# Designing a minibinder against steroid delta-isomerase

How do you cover a greasy patch that is ringed with charges? This site on steroid delta-isomerase from Hyphomicrobiales mixes leucine, isoleucine and phenylalanine with arginines and glutamates, so a binder must shut water out of some places without stranding charges in others. All structures and binding outcomes here come from prediction, with nothing measured at the bench.

The target: MRRWRQALQALVLVAGTFGAFSSQALADPGADIRARLLHWTDDFNAGRKSEVCDLFSKDLISDYRGQGEAGYATRCRLLTRAIDDPARTFRYVPEIKEVIVEGDLAVVRLDWTLTVTPGEIKVVEPGMDIFRKEADGHWRIIRFMAYEEEGAAR

The starting binder, 87 residues long: MEELSEDEKEELIEIMRVMIEIAEPVIEFLQELIKVLEERLEELKEEGGSDETERESAEIRRMIRIARRITRKLIFMILELQVEMED

Modelled complex:
């Protein structure tokens, strides 16, 4: 009886410890942000207009190609117009270079490659995103700056 | 653009529509130009690597870069105008 209870207590302890350790090892805000960006990329490239604007916070302030600051409404409309453009197909591919997380803020350094068809137009857009974990638990972009580089390859 | 009359708003929308109508054919022309230039570049690769062939290839690559840049700017202008017209 005593050896069986000690064996059972050891099994419960190991299972509980393993479960708690596994939970903590899977909590990775950096991986969550990378997955968020990859999922958004799939949504944009598939033309899922109802999903693409949720990457941005309503508090967004952005500057793209030095063309002045723009907020959520402008960036959302630009994305949905690009998806609905009858003459052209737009496709993004990200290269996530670095994710730095500090509490509920994160900074992402990345390149976006935009391809426009027909014409095989390629634009490399180096940039930096500031994410915030919002009250609903989603990571959203509150600030970004991005530049346009010439050509597809550096 | 606050405080614009309805007539002034309608005139601005018409101007934006005309700009889009002009830009689309220019984009189509540039896309055809790029296609022709890329075909010429491929022909030059088949001719071999003389100094004259390489000079022509470099010039064609420059022309393609310029045409692509103009095309990008026109495409983004169209998208921005469409957003402005839908406000």
């Amino acid at each position: 009886m005593r050896r069986w209870r000690q064996a059972l207590q050891a099994l419960v302890l190991v299972a509980g410890t393993f479960g708690a350790f596994s939970s903590q090892a899977l909590a990775d805000p950096g991986a969550d942000i990378r997955a968020r960006l990859l999922h958004w990329t799939d949504d944009f490239n598939a033309g899922r207009k109802s999903e693409v604007c949720d990457l941005f916070s309503k508090d967004l302030i952005s500057d793209y190609r030095g063309q002045g600051e723009a907020g959520y409404a402008t960036r959302c409309r630009l994305l949905t117009r690009a998806i609905d453009d009858p003459a052209r197909t737009f496709r993004y591919v990200p290269e996530i270079k670095e994710v730095i997380v500090e509490g509920d803020l994160a900074v992402v350094r990345l390149d976006w490659t935009l391809t426009v068809t027909p014409g095989e137009i390629k634009v490399v857009e180096p940039g930096m995103d500031i994410f915030r974990k919002e009250a609903d638990g989603h990571w959203r972009i509150i600030r970004f700056m991005a530049y346009e580089e010439e050509g597809a390859a550096r | 653009m606050e405080e614009l009359s309805e007539d002034e708003k309608e005139e601005l929308i018409e101007i934006m529509r005309v700009m889009i109508e002009i830009a689309e054919p220019v984009i189509e022309f540039l896309q055809e130009l790029i296609k022709v230039l890329e075909e010429r570049l491929e022909e030059l690769k088949e001719e071999g690597g003389s100094d004259e062939t390489e000079r022509e290839s470099a010039e064609i690559r420059r022309m393609i870069r310029i045409a692509r840049r103009i095309t990008r700017k026109l495409i983004f202008m169209i998208l921005e105008l469409q957003v402005e017209m839908e406000d």

Each mutant is made from the incumbent, the best design so far, and compared with it. Mutated positions always belong to the binder.

1. Is the binder improved by R to K at position 68 and F to M at position 76? In its second helix, R68 lies against the target's I121, and F76 against R65 and L114. It appears not; predicted binding hardly changes. K68 keeps I121 and hydrogen-bonds to the target's G119 backbone, while M76 only grazes Q67. A gain and a loss may cancel.

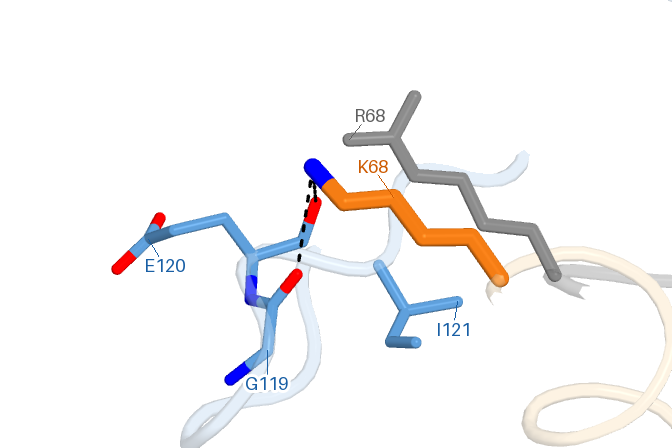
R to K at position 68 beside G119, E120 and I121, with the old side chain gray, the new one orange and target residues blue. Dashes in these pictures mark polar contacts in a single prediction; the description keeps to bonds found in a majority of the models.

2. Does R to K at position 68, with Q to E at position 82, leave binding unchanged? The old residues rest on the target's I121 and R81, respectively. Yes, the prediction is about level. Both contacts survive, and E82 forms no salt bridge with R81, so these swaps seem to add little.

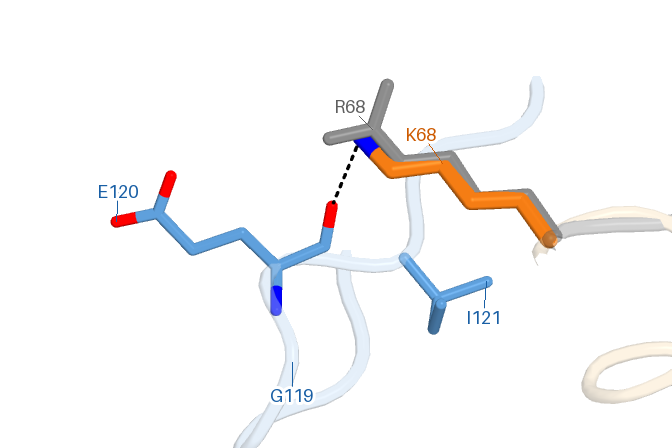
R to K at position 68, near the target's G119, E120 and I121.

3. Is the mutant with F to Y at position 76 and V to I at position 83 a gain or a loss? F76 meets the target's R65 and L114, and V83 its R77 and L78. Seemingly a loss, by prediction. I83 keeps both partners, but Y76 trades its packing for a hydrogen bond to the target's E125, perhaps a poor exchange.

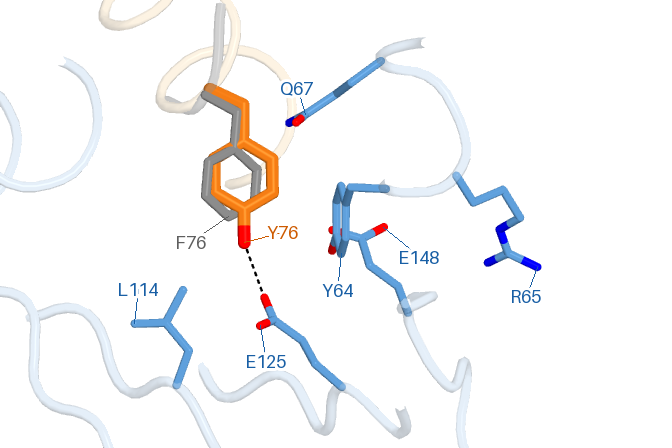
F to Y at position 76, among the target's R65, L114 and E125.

4. If E to A at position 24 and Q to N at position 82 were the only differences, would binding stay the same? E24, in the first helix, forms a salt bridge with the target's R88, and Q82 leans on its R81. No, it is predicted to fall sharply. The mutant cannot be placed confidently on the target. Alanine cannot make that bridge, a plausible cause, though the shorter N82 may contribute.

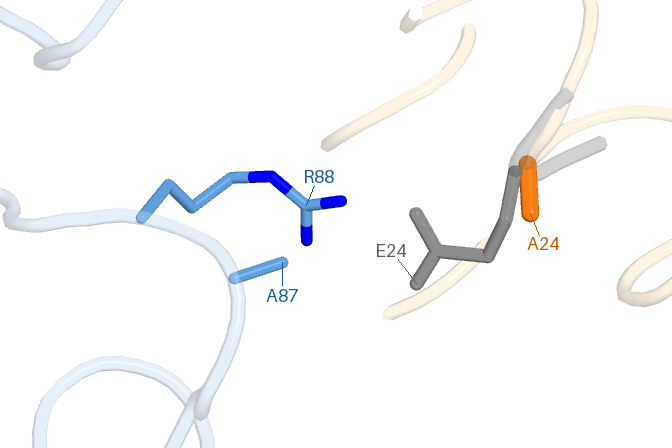
E to A at position 24, by the target's A87 and R88.

5. Can Q to L at position 31 and K to H at position 73 be regarded as beneficial? Q31, in the first helix, touches the target's P118 and hydrogen-bonds to its backbone; K73 has no steady partner. Yes, predicted binding improves, and this mutant becomes the incumbent. L31 gives up the hydrogen bond but stays on P118, while H73 brushes the target's R65 and E148. Leucine may suit the nonpolar proline ring, but either mutation could be responsible.

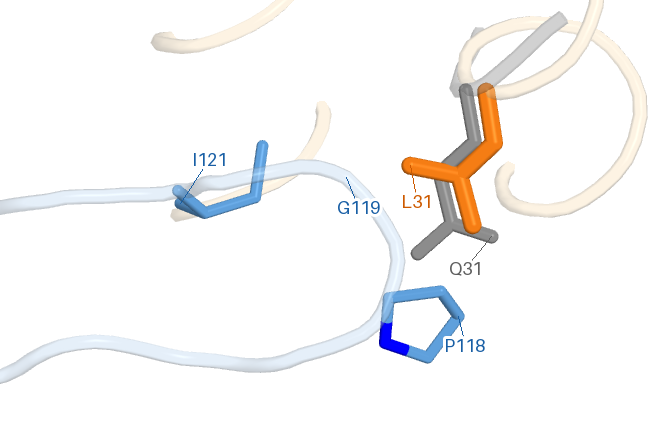
Q to L at position 31, facing the target's P118, G119 and I121.

6. Is the new incumbent improved by I to Y at position 27 and I to L at position 75? I27 just reaches the target's R88, and I75 sits on R88 and F90. It appears not; the prediction barely moves. Y27 settles on the target's R88 and I121, and L75 adds V116, but the binder's L79 loses R81 and A82. Packing seems to be redistributed with no net benefit.

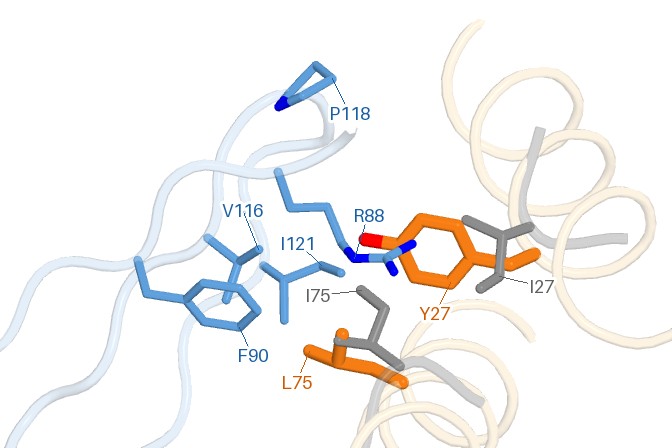
I to L at position 75 and I to Y at position 27, with the target's R88, F90, V116 and I121.

7. Do T to E at position 71 and E to Y at position 86 leave binding unchanged? T71 touches the target's I121, and E86 forms salt bridges with its R77 and R81. No, predicted binding goes down. Y86 merely rests on R81, and E71 holds a charge against the greasy I121. Either change could be costly.

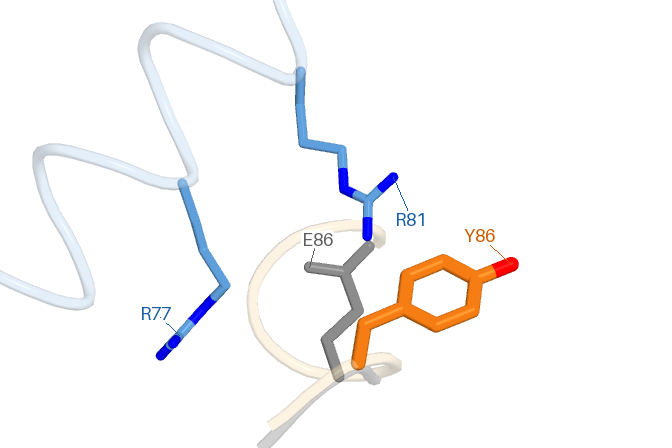
E to Y at position 86, opposite the target's R77 and R81.

8. Do I to Q at position 75 and L to F at position 79 amount to a gain or a loss? I75 covers the target's R88 and F90, and L79 its R81, A82 and F90. Seemingly a loss in modelled binding. Q75 now meets the target's R88 and V116, while F79 turns to Y64 and L78. Neither covers F90, which suggests that this ring needs an aliphatic partner.

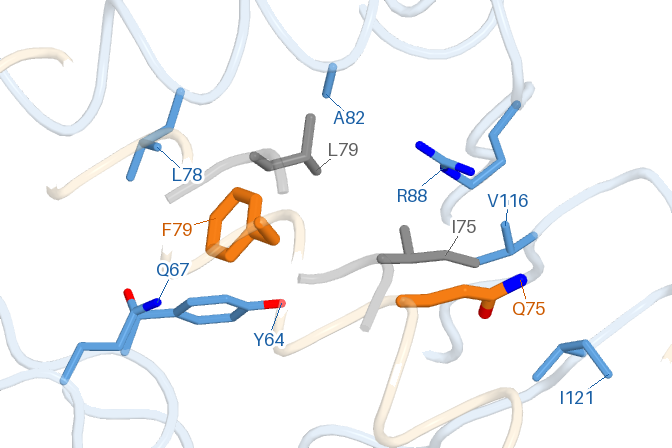
L to F at position 79 and I to Q at position 75, near the target's Y64, L78, R88 and V116.

9. With only E to K at position 2 and F to E at position 76, would binding stay the same? E2 has no steady target contact, while F76 in the incumbent meets the target's R65, L114 and V123. No, it is expected to decrease. K2 remains unengaged, pointing suspicion at E76. It bridges to the target's R65 and touches Y64, but abandons the hydrophobic L114 and V123.

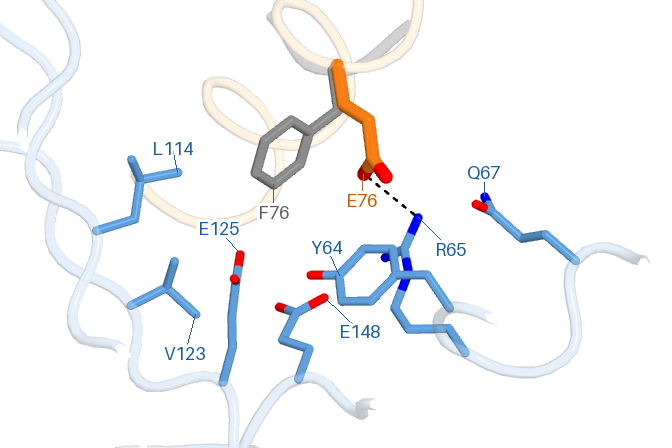
F to E at position 76, among the target's Y64, R65, L114 and V123.

10. Can F to D at position 76 and I to D at position 78 be called beneficial? F76 has those same partners, and I78 skims the target's R88. No, they are predicted to be detrimental. The aspartates bridge to the target's R65 and R88, and the binder's R72 switches from E148 to E125. The new ion pairs probably fail to repay the lost packing, and aspartate is also a poor helix former.

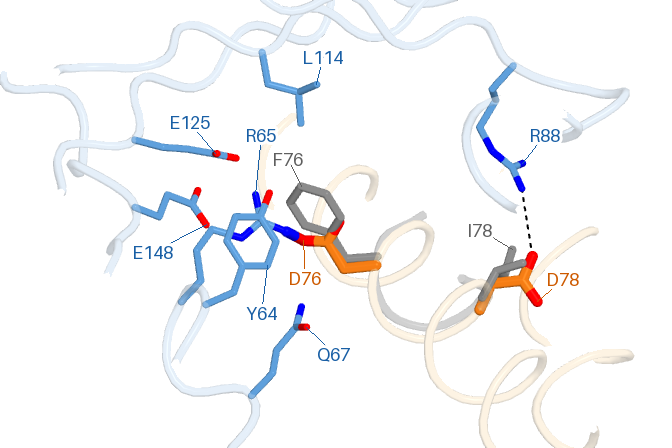
F to D at position 76 and I to D at position 78, with the target's R65, R88, E125 and E148.

11. Is the binder improved by L to F at position 31 and R to Q at position 69? L31 lies on the target's P118, and R69 forms a salt bridge with its E150. It appears not; predicted binding worsens. F31 spreads over the target's P118, G119 and I121, but Q69 finds no steady partner. The lost bridge may outweigh the wider packing.

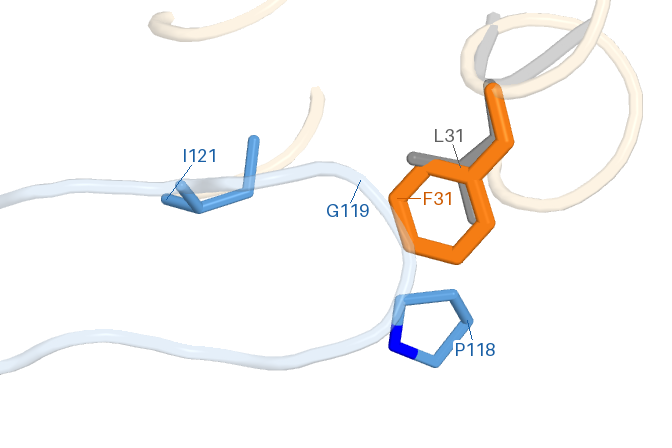
L to F at position 31, against the target's P118, G119 and I121.

12. Do L to A at position 31 and R to F at position 69, the same contacts with the target's P118 and E150, leave binding unchanged? No, computed binding drops. Neither new residue holds a steady contact. Both mutants lacking R69 fare worse, hinting that its charge helps, but both also replace L31.

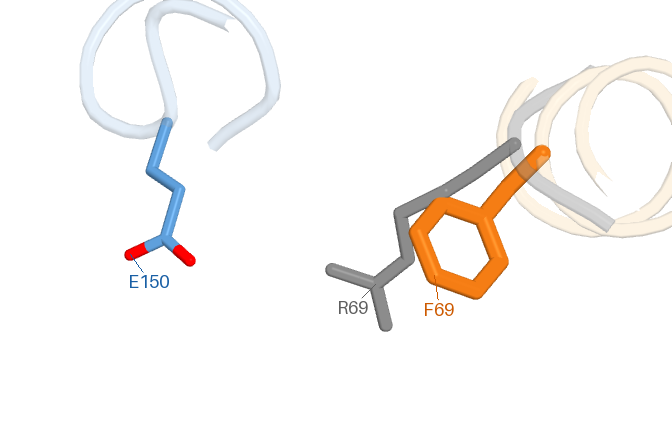
R to F at position 69, near the target's E150.

13. Are L to I at position 79 and E to Q at position 86 a gain or a loss? L79 touches the target's R81, A82 and F90, and E86 bridges to its R77 and R81. Seemingly neither; the prediction is a wash. I79 keeps R81 and F90, swapping A82 for D85. Q86 loses both bridges, so they look dispensable here, perhaps offset by a new hydrogen bond from the binder's E80 to the target's Q67 and extra packing on R81.

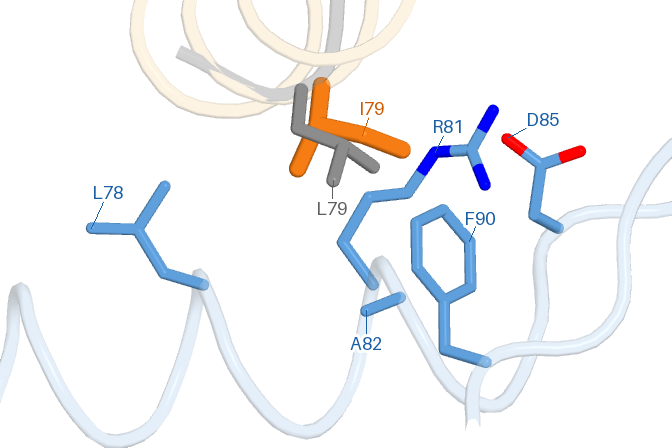
L to I at position 79, beside the target's R81, A82, D85 and F90.

14. Would binding stay the same with only E to I at position 24 and I to P at position 27? E24 pairs with the target's R88, which I27 lightly touches. No, the model predicts a steep decline. I24 has no steady contact, and P27 still only skims R88. Again a large loss accompanies removal of E24, though proline may also distort the first helix.

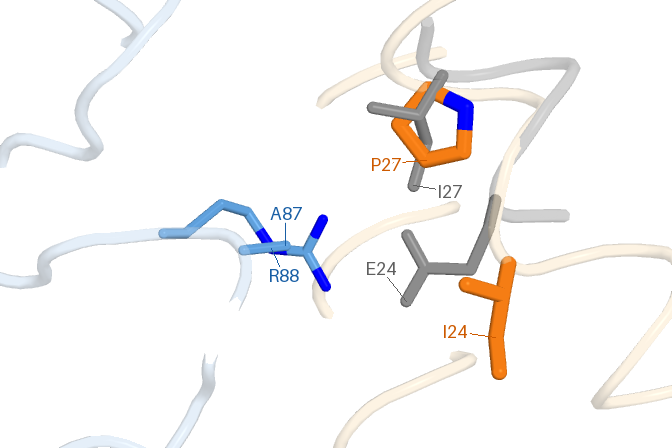
E to I at position 24 and I to P at position 27, by the target's A87 and R88.

15. Can T to M at position 71 and R to H at position 72 be regarded as beneficial? T71 touches the target's I121; R72 lies across I121, V123 and E148, forming a salt bridge with E148. Yes, predicted binding rises, and this mutant takes over as incumbent. M71 stays on I121, and H72 keeps all three partners, with a hydrogen bond replacing the bridge. Methionine and a compact ring may suit this hydrophobic strand better, though their contributions cannot be separated.

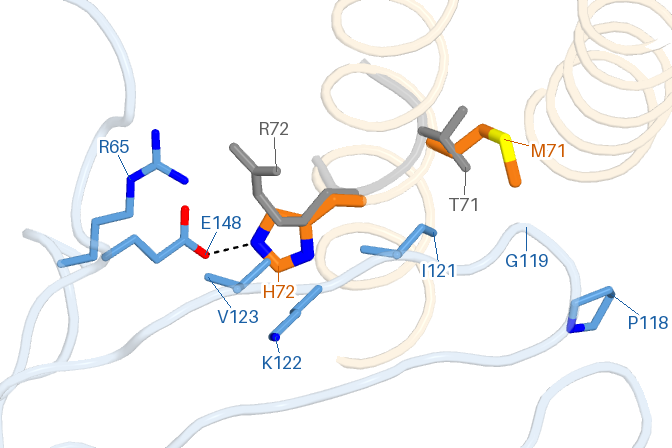
R to H at position 72 and T to M at position 71, along the target's I121, V123 and E148.

That mutant is the best overall, carrying L31, M71, H72 and H73. Its modelled interface is confident, and its predicted binding is far better than the starting design's.

The final binder: MEELSEDEKEELIEIMRVMIEIAEPVIEFLLELIKVLEERLEELKEEGGSDETERESAEIRRMIRIARRIMHHLIFMILELQVEMED

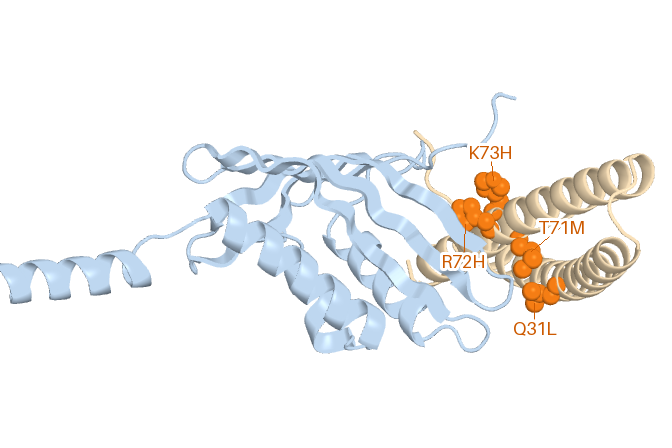
The final complex, with the target pale blue, the binder pale orange and side chains that differ from the start as orange spheres.

What does this target want? The predictions favor a hydrophobic core: aliphatic side chains at binder positions 75 and 79 over the target's F90, V83 on its L78, L31 on its P118, and M71 with H72 along its I121 and V123. Around that core, they favor an acid at position 24 facing the target's R88. Position 68 accepts R or K, position 82 accepts Q or E, and the salt bridges of E86 appear negotiable. F76 and R69 seem worth keeping, although neither features among the final design's main contacts.

The predictions discourage polar replacements at positions 75 and 76, uncovering the target's F90, a charge against its I121 from position 71, and proline in the first helix. Since mutations come in pairs, each of these lessons is an inference, but repeatedly a new salt bridge or hydrogen bond fails to make up for lost hydrophobic packing.